# Nanobody substitutions against an archaeal VapC toxin

The target is a type II toxin-antitoxin system VapC family toxin from a Candidatus Bathyarchaeota archaeon.

Target sequence: MDAMRLVDADILSYALFRKHDAHPYCWPLLQNAIHGRISVAIATVSMLEAYHALVEDYMVERDEAFRKLDALARSRRIKFLPMTIDIARKAIEVAKIHEVRSFDANLVASAETNGISVIMSNDKHVARLCRERGLILENPIPEEVTKKMRL

Starting nanobody, numbered sequentially along the chain: QVQLQESGGGLVQAGGSLRLSCAKSGRSSSINIMGWFRQAPGKEREFVAAIILRFNVTNYADSVKGRFTILRDKGMNTAYLQMNSLEPEDTAVYYCAAREPVRGFGRRKYFWGQGTQVTVSS

A model of the two together, with the target as the first chain:
Amino acid sequence: MDAMRLVDADILSYALFRKHDAHPYCWPLLQNAIHGRISVAIATVSMLEAYHALVEDYMVERDEAFRKLDALARSRRIKFLPMTIDIARKAIEVAKIHEVRSFDANLVASAETNGISVIMSNDKHVARLCRERGLILENPIPEEVTKKMRL
Amino acid sequence: QVQLQESGGGLVQAGGSLRLSCAKSGRSSSINIMGWFRQAPGKEREFVAAIILRFNVTNYADSVKGRFTILRDKGMNTAYLQMNSLEPEDTAVYYCAAREPVRGFGRRKYFWGQGTQVTVSS
């Protein structure tokens, strides 16, 4: 209900994979977004990243991964951010300046272009980029759980 | 690099059982999936089974469902393939496979063992 949050693909994939250690923390966030209890944006590229992770890294069946993401894509309460040439140009500049991967830069460029100051992610490279760009990083996953995930 | 060592292959009569082992070593801490493929003479390599090490989630080819079970040790360094009710058409070289996650759309690179022969006689 406060500021809009741009949600990274890692959070999406944890929310959509029930057996993930982070699922209990990411799934309620996604449910709140679907029901309009919190304001969330998702970059359309992050939807593709999440599909890839579900199928390739978590061995979710393709039809199931499709159904989950297609249902999410039909939400009327989530703002989906299209990839545009202006966002791509900004992402390339961000990647150059901060020496970060292009997908991390794209997330930040999408947030800045759409007036979003809060990014939800568990990625430490995204966290560093947020600090350098003056954006707020939120991680819904408790630190003790993230330590377990690194094992 | 990641190294995979298979063992447990051999000759068995139809209806019998065999257990294959594959141990990973080297710079292997980022490996998230291990599995088994097989290749019979004159045929393409085909998927048999896979396991997500951390979550103990398994997947099987239709041809082996109900007969084969993929397992891992608690330390997540060894995958096992328990093969029951073996048939002559299970005869193949069985290859251990392993892979790492990659952010974005990068290709998942498989690491392969050298293979172990399984022969099922009638």

All structures and binding effects here are computed rather than measured, so treat them as plausible guesses.

## R103T

In the starting design, our first reference, CDR3 residue Arg103 forms salt bridges with target Asp8, Glu49 and Asp104, close to the like charge of target Arg101. In a word, the prediction for R103T is worse. The mutant cannot be placed reliably on the target, probably because short, neutral threonine cannot bridge these acids. The reference stays.

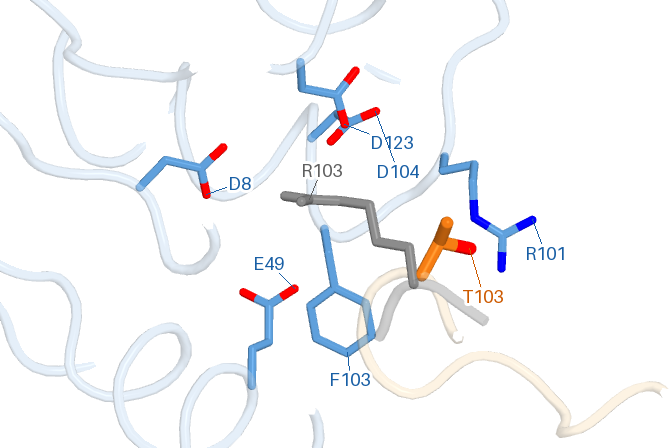
R103T near target Asp8, Glu49 and Asp104, with the old side chain gray, the new one orange and target residues blue. Here and below, any dashes link polar atoms that lie close in one sampled model; the text follows the consensus of the predictions, so the two can differ.

## P101E+R103Y

This mutant replaces binder Pro101, which grazes target Asp57, along with the salt-bridging Arg103. What the pair does, basically, is reduce predicted binding, and it is dropped. No dependable bound structure emerges. Removing a positive charge and adding a negative one plausibly suits this acidic surface poorly.

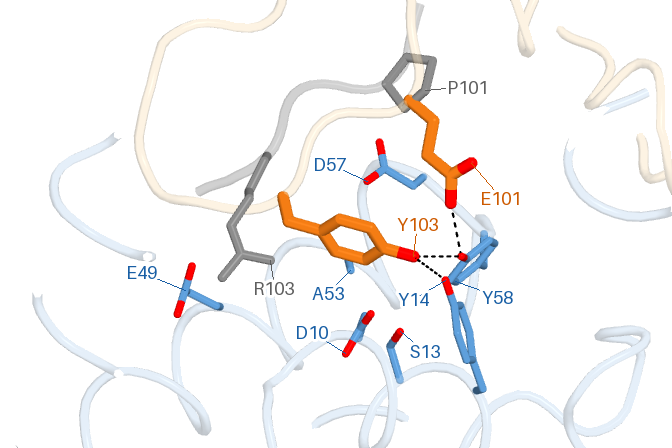
P101E+R103Y with target Asp10, Glu49, Asp57 and Tyr58.

## F105L+R108L

Binder Phe105 rests against target Leu48, Glu49, His52 and Phe103. Binder Arg108 hydrogen-bonds to target His52, touches Glu56 and pairs with Asp57. Changing both to leucine is expected to leave the binder holding the target less tightly, so the reference stands. The new contacts are uncertain. Leucine offers neither a ring nor a charge, and either loss could matter.

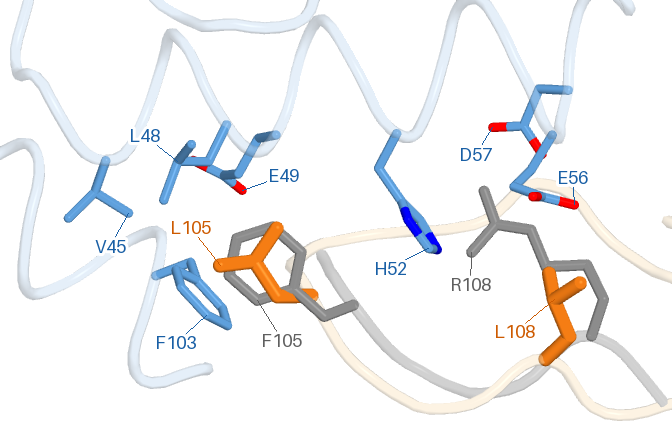
F105L+R108L with target Leu48, Glu49, His52 and Asp57.

## F55T

In CDR2, Phe55 nestles among target Phe17, Lys19, His20 and Tyr58. Introduced into this binder, F55T is a large setback for predicted binding and is discarded. The mutant has no trustworthy docked position. Threonine is probably too small to cover the surface that the ring occupies.

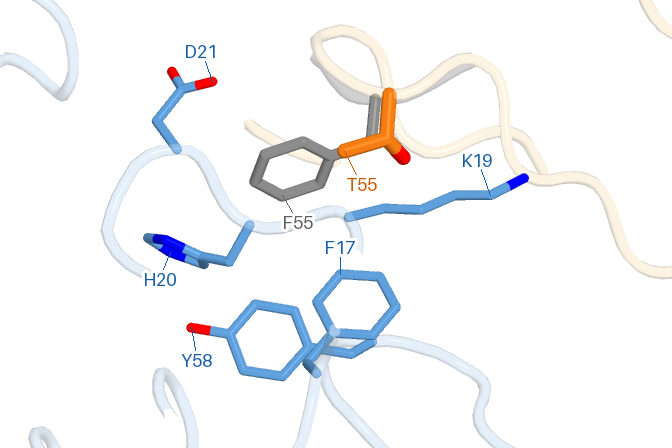
F55T among target Phe17, Lys19, His20 and Tyr58.

## P101K+R103Y

Lysine replaces binder Pro101 beside target Asp57, while tyrosine again replaces Arg103 at the target's acidic cluster. Bottom line on P101K+R103Y: poorer predicted binding, and no change of reference. The binding geometry is unresolved, but a positive charge at binder position 101 apparently cannot make up for the missing arginine.

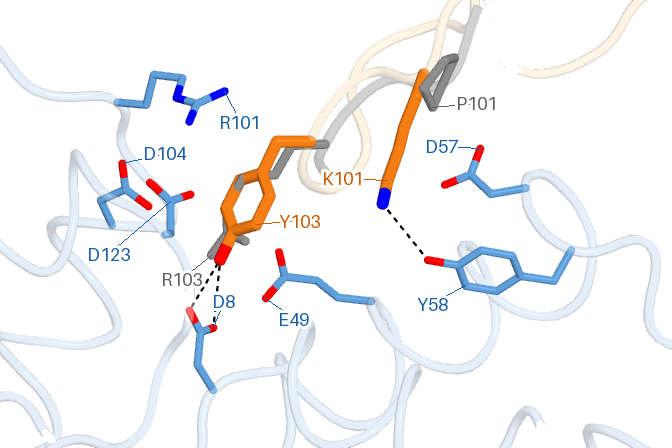
P101K+R103Y with target Asp8, Glu49, Asp57 and Asp104.

## F55K+N59W

Both substitutions fall in CDR2, where Phe55 covers the patch around target Phe17 and Asn59 leans on target Met59. Summed up briefly, the computed result is much worse, and neither is kept. The complex is too uncertain to read contacts from. Losing the ring is a likely cause, given F55T, though the bulky tryptophan may contribute.

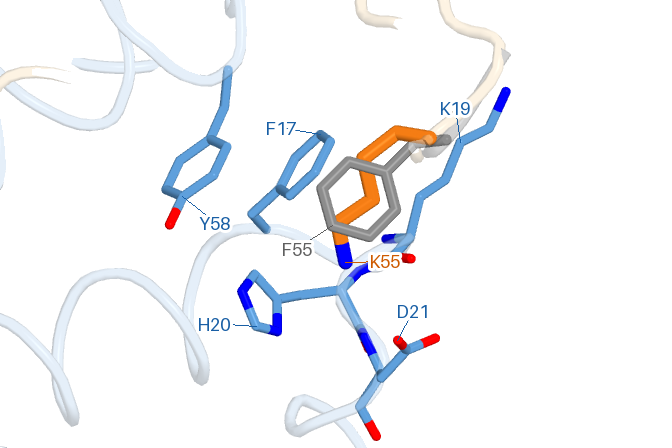
F55K, with the mutant overlaid on the reference pose, near target Phe17, Lys19, His20 and Tyr58.

## R108Y

Binder Arg108, which contacts target His52, Glu56 and Asp57, becomes tyrosine. Essentially, R108Y leaves predicted binding about where it was, so the reference keeps arginine.

Tyr108 lies against target His52 and Asp57 and hydrogen-bonds to both. Elsewhere, binder Arg99 gains a salt bridge to target Asp57, while binder Arg103 loses those to Asp8 and Glu49. Position 108 seems able to do without a charge when hydrogen bonding and packing take its place.

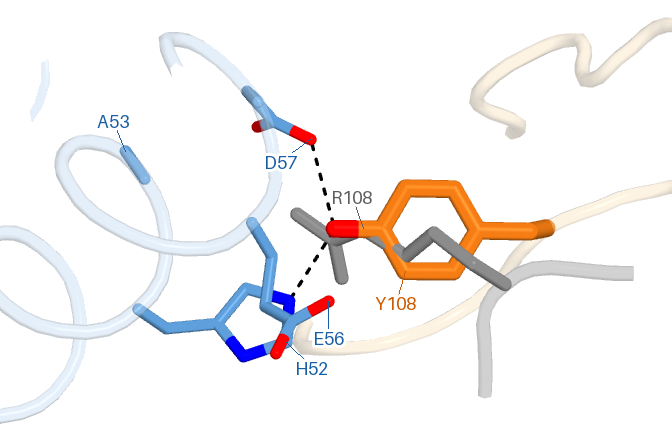
R108Y with target His52, Glu56 and Asp57.

## F55Y+P101V

This mutant adds a hydroxyl to binder Phe55, beside target Phe17, Lys19, His20 and Tyr58, and puts valine in place of Pro101, at the edge of target Asp57. By prediction, the pair probably leaves the binder gripping more tightly, and it becomes the reference.

Tyr55 still packs against target Phe17, Lys19 and His20, trades Tyr58 for Asp21, and hydrogen-bonds to His20 and the Asp21 backbone. Binder Val101 only skims target Asp57. The hydrogen bonds are an appealing explanation, but the substitutions arrive together, so neither can take the credit.

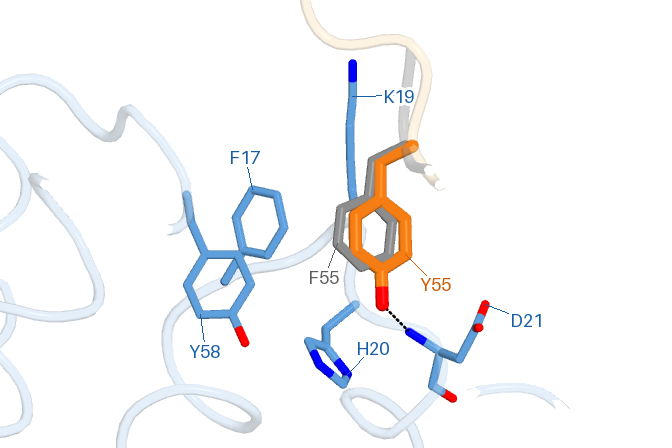
F55Y with target Phe17, Lys19, His20 and Asp21.

## S29Y+R103T

Ser29 in CDR1 makes no lasting contact, whereas binder Arg103 now pairs with target Asp8, Glu49, Asp104 and Asp123. Introduced into the new reference, S29Y+R103T is a setback for modelled binding and is not retained.

Tyr29 merely brushes target Arg150 and Leu151, and Thr103 has no consistent partner. The lost salt bridges probably dominate, in line with R103T alone.

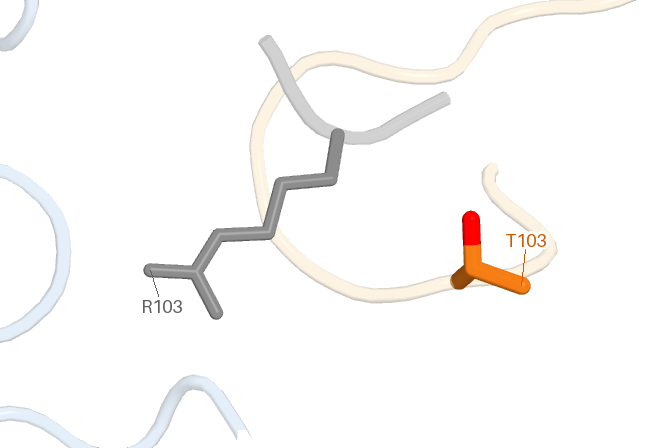
R103T, with the reference binder overlaid on the mutant's pose and no target residue near enough to draw.

## R54W

In CDR2, Arg54 forms a salt bridge with target Asp21, hydrogen-bonds to the backbone of Lys148 and Leu151, and touches Met149. The verdict on R54W: poorer predicted binding, so arginine stays.

Trp54 makes only glancing contact with target Leu151, and binder Tyr55 loses its bond to the Asp21 backbone. A rigid, neutral ring seems unable to link the target's Asp21 and C-terminal tail as arginine does.

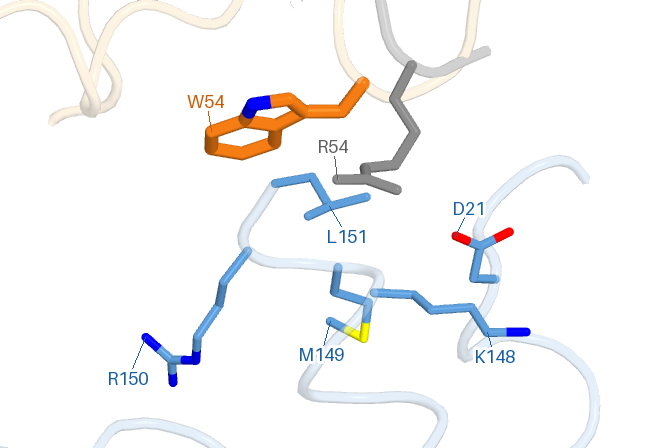
R54W with target Asp21, Lys148, Met149 and Leu151.

## G104S

Gly104 in CDR3 lightly touches target Glu49, His52 and Phe103. One word covers the prediction for G104S: worse. Glycine is retained.

Ser104 makes similarly faint contact with target His52 and Arg101, so the contacts do not explain the result. The loop may need a backbone shape that glycine adopts more easily.

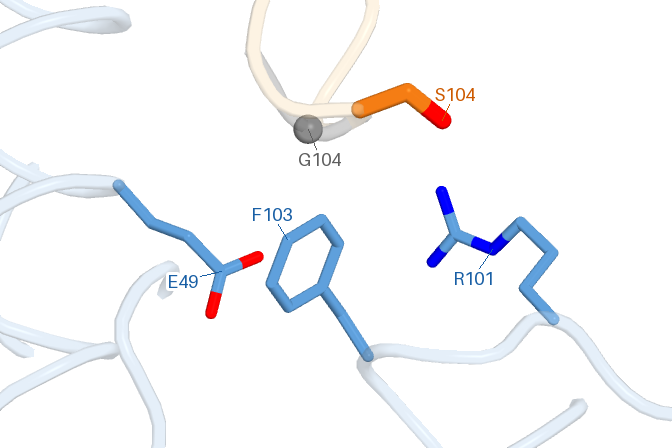
G104S near target Glu49, Arg101 and Phe103.

## V101I

Binder Val101, which scarcely reaches target Asp57, grows by one carbon to isoleucine. What V101I does, basically, is boost predicted binding by a large margin, making this mutant the reference.

Ile101 packs against target Asp57 and Tyr58, and binder Arg99 shifts its salt bridge from target Glu56 to Asp57. Binder Arg54 gives up contacts with target Met149 and Leu151. The extra reach likely lets isoleucine fill a gap beside the target's tyrosine that valine and proline leave open.

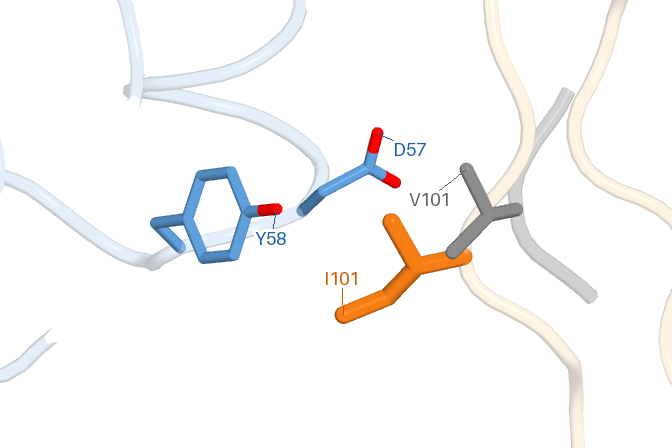
V101I with target Asp57 and Tyr58.

## R99K+I101P

In CDR3, Arg99 hydrogen-bonds to the backbone of target Glu56 and pairs with Asp57, while Ile101 sits against Asp57 and Tyr58. R99K+I101P is expected to leave the binder attached less tightly, and the reference holds.

Lys99 keeps the salt bridge but lacks the backbone bond, and Pro101 hardly meets target Asp57. Binder Arg103 also loses its bridges to target Asp8 and Glu49. Lost packing at position 101 is a plausible cause, though this mutant alone cannot separate the substitutions.

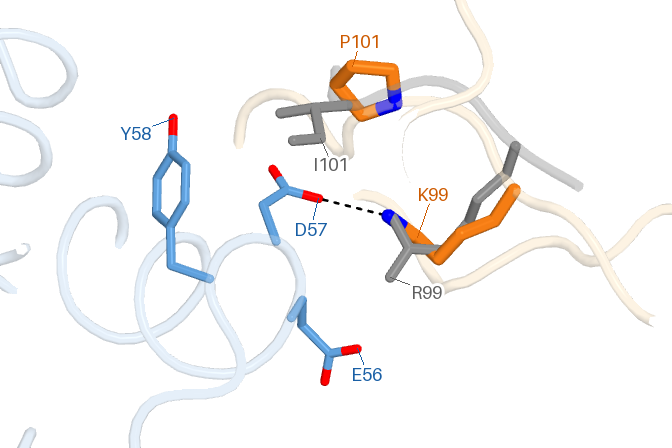
R99K+I101P with target Glu56, Asp57 and Tyr58.

## G106E

Gly106 in CDR3 has only marginal contact with target His52. Placed in this binder, G106E is a major setback for computed binding and is rejected.

Glu106 just grazes target Arg101. In CDR2, Tyr55 loses its bond to the target's Asp21 backbone, and Asn59 parts from target Met59. These changes hardly explain so large a drop. Glutamate may distort the loop or be repelled by the target's acidic surface.

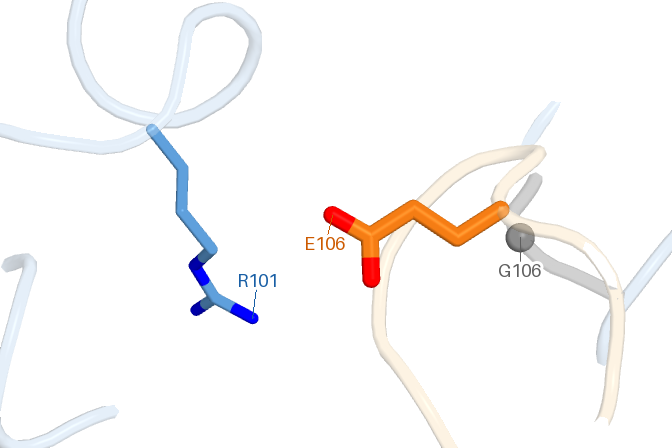
G106E near target Arg101.

## I101P

Binder Ile101, lying against target Asp57 and Tyr58, reverts to proline, this time with Arg99 intact. Bottom line on I101P: far poorer predicted binding, so isoleucine stays.

Pro101 loses target Tyr58 and keeps only a light touch on Asp57, which supports the idea that this packing matters. Hydrogen bonds regained by binder Arg54 and Tyr55 apparently do not compensate. The drop exceeds that of R99K+I101P, hinting that Lys99 softens it, though the contacts do not clearly show why.

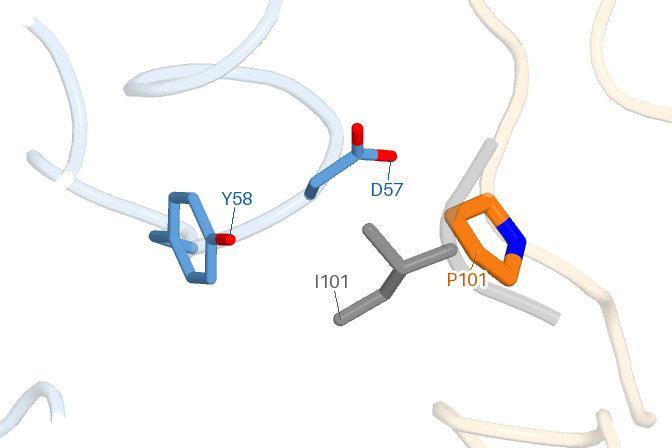
I101P with target Asp57 and Tyr58.

## The resulting design

The best design is the V101I mutant, which carries F55Y+P101I relative to the start. It is predicted to bind far better than the starting nanobody, with moderate confidence in the modelled interface.

Final sequence: QVQLQESGGGLVQAGGSLRLSCAKSGRSSSINIMGWFRQAPGKEREFVAAIILRYNVTNYADSVKGRFTILRDKGMNTAYLQMNSLEPEDTAVYYCAAREIVRGFGRRKYFWGQGTQVTVSS

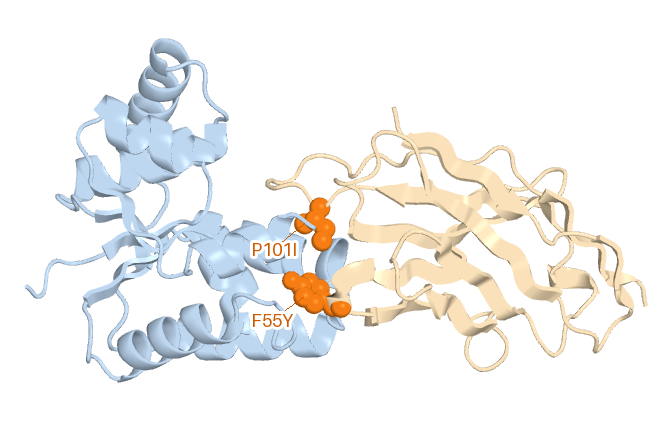
The whole final complex, with the target pale blue, the binder pale orange, and binder Tyr55 and Ile101 as orange spheres.

## What this target wants from a binder

The predictions favor positive side chains facing the target's acids, with close packing alongside. In CDR3, that means Arg103 at the cluster around target Asp8, Glu49 and Asp123, and a hydrophobic residue with isoleucine's reach at position 101, against target Asp57 and Tyr58. In CDR2, they favor Arg54 beside target Asp21 and an aromatic ring at position 55 against target Phe17, Lys19 and His20.

Binder Arg99 and Phe105 also line the interface, though neither is varied alone, and the untested Ile33 and Ile52 cover target Met59. Binder position 108 accepts arginine or tyrosine, both of which make polar contacts with target His52 and Asp57.

On the binder, the predictions argue against threonine or tyrosine at 103, tryptophan at 54, losing the ring at 55, proline at 101, and leucine at both 105 and 108. They also favor keeping Gly104 and Gly106, even though these hardly touch the target.